Mutations in a minibinder against a RidA family protein

The target was a RidA family protein from a Gammaproteobacteria bacterium. Its site was made of loops bearing hydrophobic, small polar and acidic side chains.

Target sequence: MKKLIHRCSILLVLMMGNSAFAADLETEFINSSTTFSQVATVSSNGVKTIYVSGQVGIRDGEIPDSFAEQMDIVFANMVEQLEAAGATMADVIKLTGFIVDMDGERRTAYSEARARYFSDDNPPPASTLIGVSGLVIPVLKG

Starting binder, a helical design of 91 residues: QPVISEETQVEAFRVMLRIVHEHGGRIAVDTLQDKADEKAAKEGDDDMRAFAREVAAELRRVSKGREVNQYDVLDAVAAARERHRAREAAQ

Computed backbone of the complex, before any changes:
Amino acid sequence: MKKLIHRCSILLVLMMGNSAFAADLETEFINSSTTFSQVATVSSNGVKTIYVSGQVGIRDGEIPDSFAEQMDIVFANMVEQLEAAGATMADVIKLTGFIVDMDGERRTAYSEARARYFSDDNPPPASTLIGVSGLVIPVLKG
Amino acid sequence: QPVISEETQVEAFRVMLRIVHEHGGRIAVDTLQDKADEKAAKEGDDDMRAFAREVAAELRRVSKGREVNQYDVLDAVAAARERHRAREAAQ
């Protein structure tokens, strides 16, 4: 059956409050908690857009004290979330980083961790890096 | 209501995260609270017990009987911390 561009379907859409082919816009929510999902995707016309929630330095129920270790975990967690959506770091086109109490040392540690997770064989993503005063709980540093 | 130090709040969070992980990443709120109570009792830490119970109460409110994961715990800890900040400001 061809997609929902049938004339009878158009009449039903008018009766149902002008729903415009919502069936062609597919969404998926992955690794959800009660209040949010780690990954949300929208697919339309062969294009899939993937949104990944901000990743934090929690691994195996632990949060390391070291900022550098937390940054490595953040990027490792990002890889895992992308894989759940069928993607890789090579598919990342935009990256936003938030660093608590950013200074030169933390910026360098972030850059070194980031470099381990992106291949030189691919164009780097668009990137924003912002210093912040804190995250939801002080043990989390980025 | 006791004012619970930031250090104790963080310790409660770490304990609850560890418990969730030990149960395969998802856990019933009552089980999480029971395990956190056991940990607090072994360490004689009444403040951690009190804070973990506040986190569990928030989890019950939002999860509505569903199992919770580490991200649910993070959100609930954030909510419990907000209540503590409000209490301190009122005193």

The binder's first helix lay against target loop Ile58 to Asp65, and its fourth helix against target loop Ser32 to Phe36. Both helices also reached the hydrophobic target stretch Val136 to Val139. Every structure and every effect on binding described here came from computation, with no experiment behind it. All mutations were in the binder.

1. The first step combined p.His21Phe, p.Tyr71Arg and p.Asp72Tyr. His21 had rested on target Asp60 and Gly61, Tyr71 on target Phe36 and Gln38, and Asp72 had hydrogen-bonded to the backbone and side chain of target Thr34. The mutant was predicted to bind less avidly than the starting design. Phe21 kept its neighbours, but Arg71 lost target Gln38 and Tyr72 lost the bond to the threonine side chain, which a small carboxylate probably suited better.

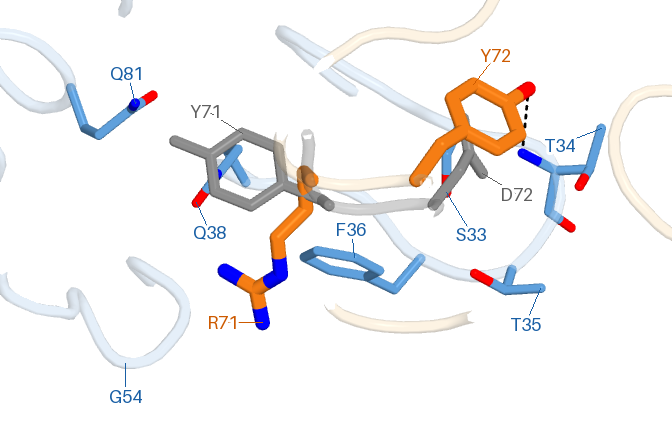
Binder p.Tyr71Arg and p.Asp72Tyr near target Ser33, Thr34, Phe36 and Gln38, with old side chains gray, new ones orange and target residues blue. The close-ups each come from a single predicted structure, whose polar contacts are dashed; the description keeps to bonds found in a majority of the models.

2. Next came p.Phe13Tyr and p.Asn69Val. Phe13 had sat among target Ile63, Ile137 and Val139, while Asn69, in a loop, had hydrogen-bonded to the backbone of target Ser32. This sequence bound more loosely in the model. Tyr13 lost target Ile63, and Val69 could not make the hydrogen bond. Either a hydroxyl in greasy surroundings or the missing amide could have been responsible.

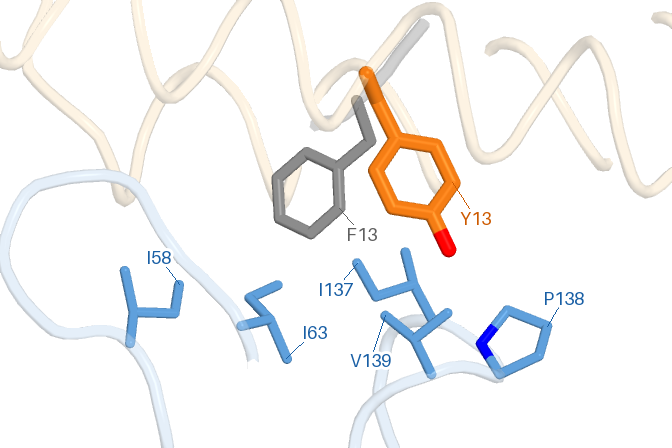
Binder p.Phe13Tyr with target Ile63, Ile137 and Val139.

3. The mutations p.Arg18Ser and p.Asp72Leu replaced the salt-bridge partner of target Glu62 and the hydrogen-bond partner of target Thr34. Predicted affinity fell. Ser18 only grazed target Gly61, and Leu72 lay on target Ser33 and Thr35 without hydrogen bonding. Lost polar pairing was a plausible cause, though the two mutations were not separated.

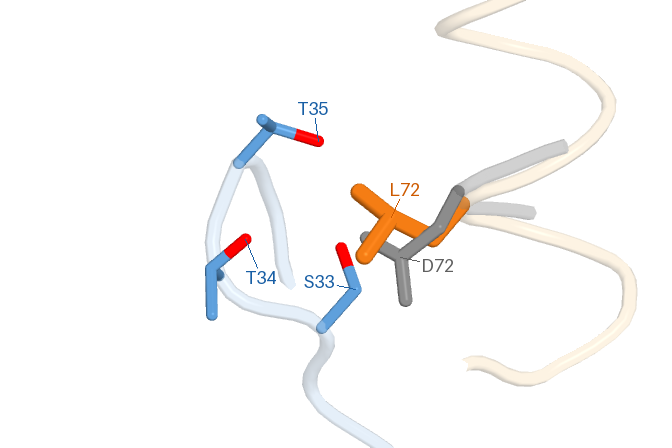
Binder p.Asp72Leu with target Ser33, Thr34 and Thr35.

4. This step paired p.Arg14His with p.Tyr71Phe. Arg14 had bonded to the backbone of target Ile63 and formed a salt bridge with target Asp65; Tyr71 had touched target Phe36 and Gln38. The mutant was expected to bind less avidly than the best design so far. Phe71 preserved the tyrosine's contacts, whereas His14 merely leaned on target Ile63, suggesting that arginine's reach and charge mattered.

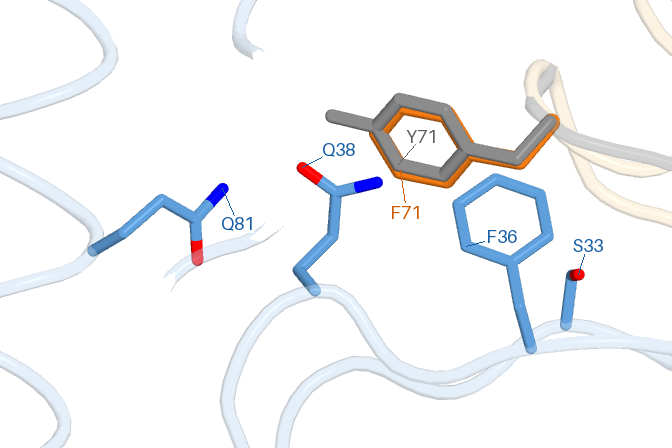
Binder p.Tyr71Phe with target Phe36 and Gln38.

5. The mutations p.Phe13Lys, p.Gln70Ser and p.Tyr71His changed the ring beside target Ile63 and Ile137, a glutamine skimming target Ile58, and the ring on target Phe36. Modelled binding was far looser. The binder could not be placed reliably, so its new contacts were unknown. Burying a lysine's charge among hydrophobic side chains would probably have been costly.

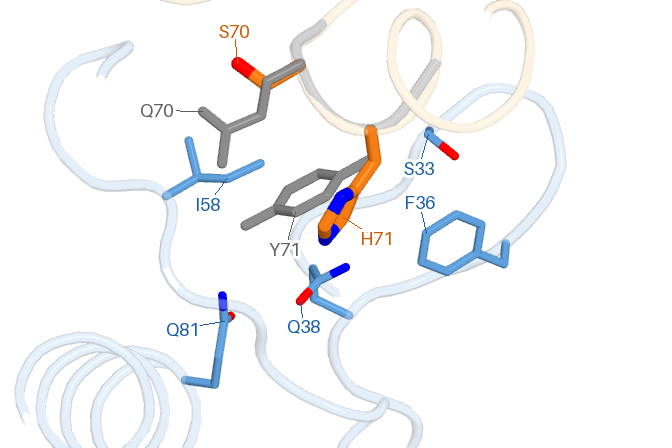
Binder p.Tyr71His and p.Gln70Ser, laid onto the earlier design's pose, with target Phe36, Gln38 and Ile58.

6. Here p.Arg18Leu accompanied p.Arg66Tyr and p.Asp75Ala. Arg18 had paired with target Glu62, loop residue Arg66 had brushed target Thr34, and Asp75 had hydrogen-bonded to target Thr35 while touching target Phe36. Computed affinity held about steady, and the mutations were not kept. The new side chains made little or no contact, but binder Val62 gained target Thr35 and binder Ala78 gained target Val136. The lost polar links were either worth little or offset by this packing.

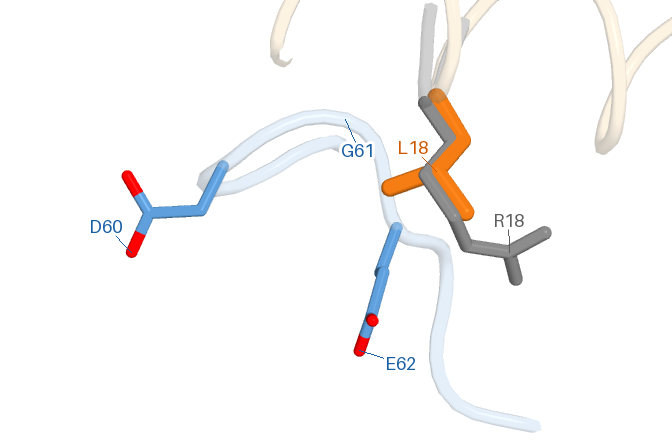
Binder p.Arg18Leu with target Asp60, Gly61 and Glu62.

7. The pair p.Glu6Val and p.Leu74Val altered residues lying on target Pro138 and Val136, respectively. The mutant was predicted to bind much as the starting design did, and was set aside. Val6 still met the proline, while the shorter Val74 only skimmed target Ile58, Val136 and Ile137. Both positions appeared to allow some latitude.

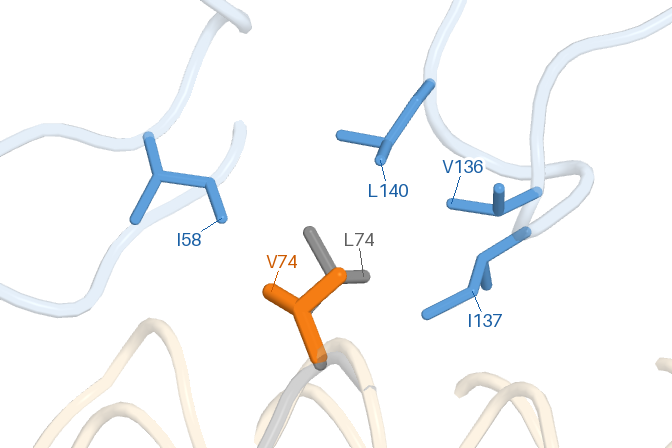
Binder p.Leu74Val with target Ile58, Val136 and Ile137.

8. In the fourth helix, p.Tyr71Gly and p.Asp75Thr removed the ring on target Phe36 and Gln38 and the carboxylate bonded to target Thr35. This sequence bound more tightly in the model and became the best design so far. Both new residues scarcely reached the target, but binder Asn69 gained a hydrogen bond to target Ser33, and binder Gln70 and Ala78 settled on target Ile58 and Val136, respectively. Less bulk may have let the helix seat better.

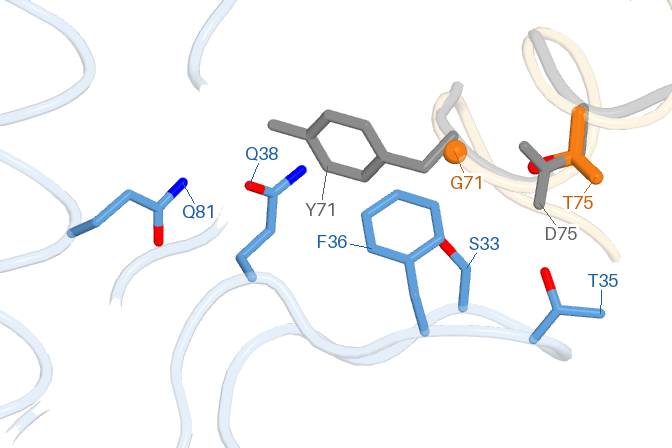
Binder p.Tyr71Gly and p.Asp75Thr with target Ser33, Thr35, Phe36 and Gln38.

9. Onto that design went p.Glu6Phe, p.Val10Phe and p.Gln70Trp. Glu6 had grazed target Pro138, Val10 had fitted against target Ile137 and Val139, and Gln70 against target Ile58. Predicted affinity fell sharply. Trp70 reached target Val56 as well, but Phe6 found no stable partner, Phe10 lost target Ile137, and binder Phe13 lost target Val139. The large rings probably crowded the interface.

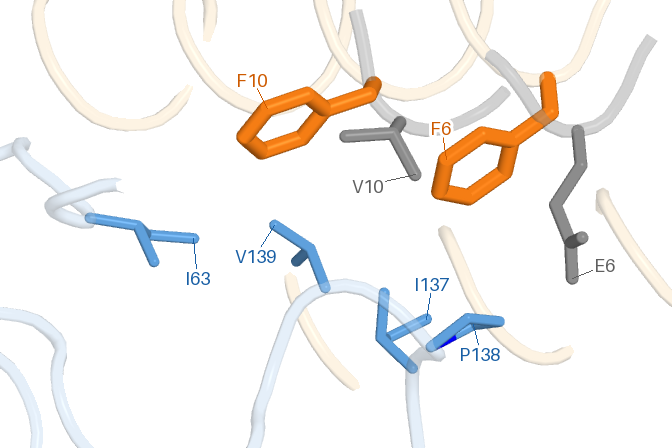
Binder p.Val10Phe and p.Glu6Phe with target Ile137, Pro138 and Val139.

10. The mutations p.Glu6Arg and p.Gln70His again changed the neighbours of target Pro138 and Ile58. The mutant was expected to bind less avidly than the best design so far. Arg6 lay against the proline, but His70 made no lasting contact, and binder Val10, Ala78 and Arg81 lost interactions with target Val136 or Ile137. A poorer fit along that hydrophobic loop may have explained the result.

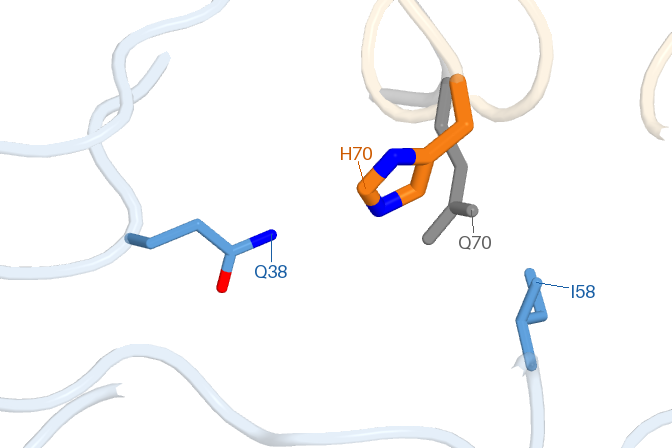
Binder p.Gln70His with target Gln38 and Ile58.

11. This step introduced p.Glu22Lys and p.His23Asn in the first helix and p.His84Asn in the fourth. None of the old residues had consistently touched the target. Modelled binding was tighter, and all three mutations were carried forward. The new residues also stayed clear, although binder Arg18 added packing against target Glu62. The contacts did not readily explain the gain; a more positive helix may have suited the acidic target loop.

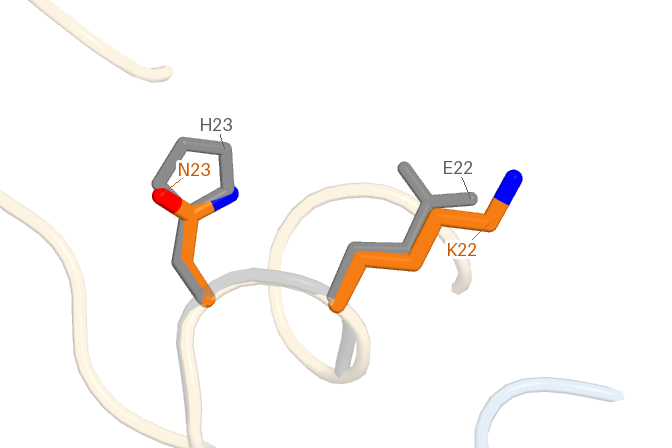
Binder p.Glu22Lys and p.His23Asn, with no target residue close enough to be drawn.

12. The updated design received p.Phe13Tyr, p.Leu17Met and p.Asn69Met. Phe13 had contacted target Ile63, Ile137 and Val139, Leu17 had covered target Ile58, Gly61 and Ile63, and Asn69 had bonded to target Ser32 and Ser33. Computed affinity dropped steeply. No trustworthy arrangement of the complex emerged. As in step 2, adding a hydroxyl at position 13 and removing the amide at 69 were both plausible causes, and Met17 may have contributed.

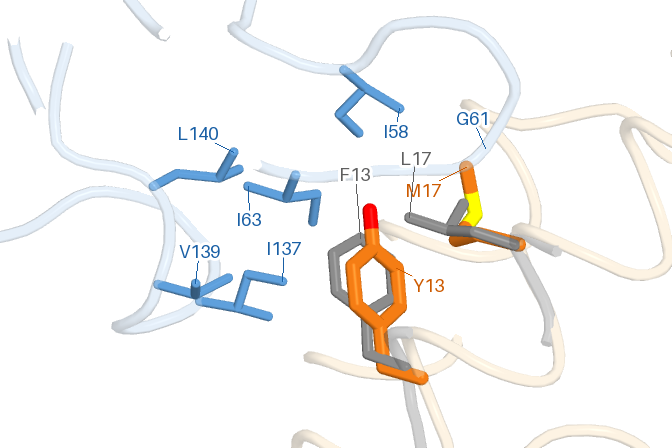
Binder p.Phe13Tyr and p.Leu17Met with target Ile58, Ile63, Ile137 and Val139.

13. Next were p.Thr75Asp, p.Arg81Tyr and p.Glu88Ala. Thr75 had brushed target Thr35 and Phe36, Arg81 had bonded to the backbone of target Val136 while lying along target Ile137 and Pro138, and Glu88 had lacked a regular partner. The mutant was predicted to bind less avidly than the best design so far. Asp75 regained its original contacts and Ala88 stayed clear, but Tyr81 retained only the proline. Losing arginine's backbone bond was a likely cost.

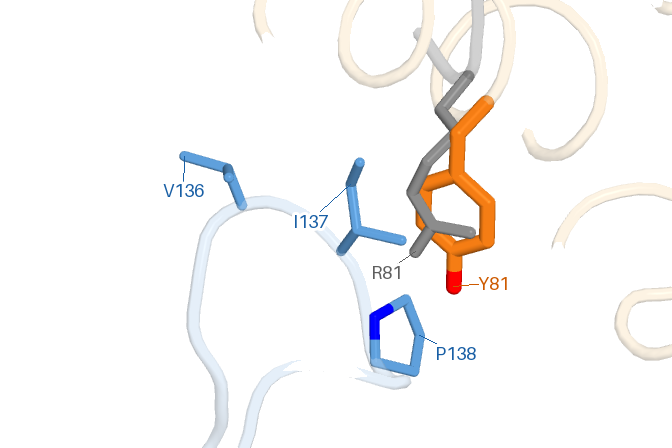
Binder p.Arg81Tyr with target Val136, Ile137 and Pro138.

14. The first helix took p.Val10Gly, p.Phe13Leu and p.His21Tyr. Val10 and Phe13 had shared target Ile137 and Val139, and His21 had touched target Asp60 and Gly61. This sequence bound far more loosely in the model. Tyr21 kept the histidine's contacts, but Gly10 offered none and Leu13 lost target Val139. The hydrophobic patch was probably underfilled, and glycine may also have weakened the helix.

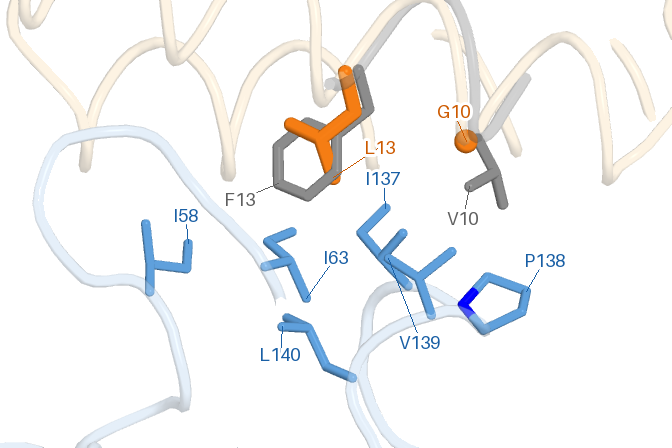
Binder p.Phe13Leu and p.Val10Gly with target Ile63, Ile137 and Val139.

15. The mutations p.Arg18Tyr, p.Asn69His and p.Gln70Tyr replaced, in turn, the partners of target Glu62, of target Ser32 and Ser33, and of target Ile58. Expected affinity declined greatly. Tyr70 kept its packing and added a hydrogen bond to target Gln38, but Tyr18 and His69 made only glancing contact. The new bond apparently could not make up for the lost salt bridge and serine bonds.

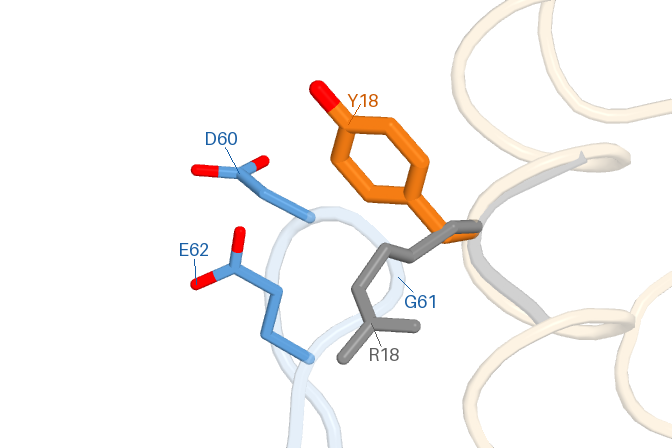
Binder p.Arg18Tyr with target Asp60, Gly61 and Glu62.

16. Here p.Arg18Tyr was paired with p.His21Glu. Arg18 had bridged to target Glu62, and His21 had rested on target Asp60 and Gly61. The mutant was predicted to bind less avidly than the best design so far. Tyr18 again hardly reached the loop, and Glu21 kept its packing but put a negative charge beside target Asp60. Repulsion probably compounded the lost attraction.

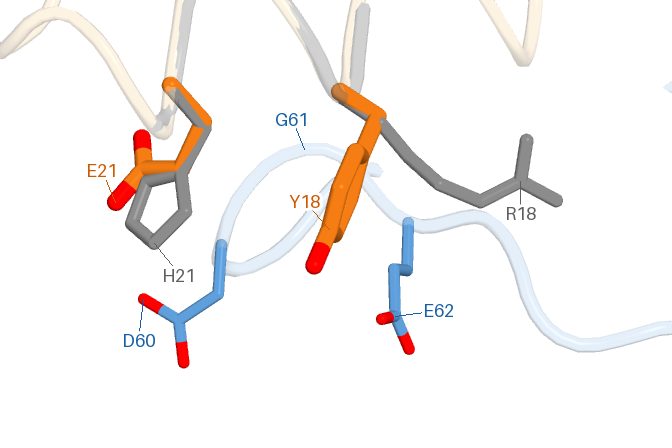
Binder p.His21Glu and p.Arg18Tyr with target Asp60, Gly61 and Glu62.

The best design overall came from step 11 and carried p.Glu22Lys, p.His23Asn, p.Tyr71Gly, p.Asp75Thr and p.His84Asn. It was predicted to bind far better than the starting design, with a confidently modelled interface.

Final sequence: QPVISEETQVEAFRVMLRIVHKNGGRIAVDTLQDKADEKAAKEGDDDMRAFAREVAAELRRVSKGREVNQGDVLTAVAAARERNRAREAAQ

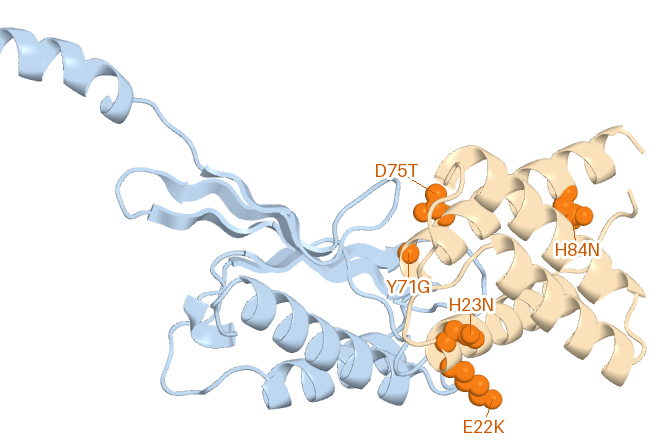
The whole final complex, with the target pale blue, the binder pale orange and side chains that differ from the start as orange spheres.

The predictions favoured a closely fitted hydrophobic centre, with binder Val10, Phe13 and Leu17 covering target Ile58, Ile63, Ile137 and Val139. Around it they favoured polar side chains that engaged the loop backbones: binder Asn69 and Asp72 at target Ser32 to Thr34, and the long arginines at binder positions 14 and 81 at target Ile63 and Val136. Small residues at binder positions 71 and 75 were favoured as a pair, with Gln70 left against target Ile58. Positive charge appeared to suit the acidic target loop, although binder Arg18 was replaceable in one combination.

Because mutations always came in groups, these preferences remained inferences. The changes to avoid, by prediction, were adding polarity or greatly altering size at binder positions 10 and 13, placing rings at 70, removing the hydrogen-bonding groups at 14, 69, 72 or 81, and setting an acid at 21 beside target Asp60.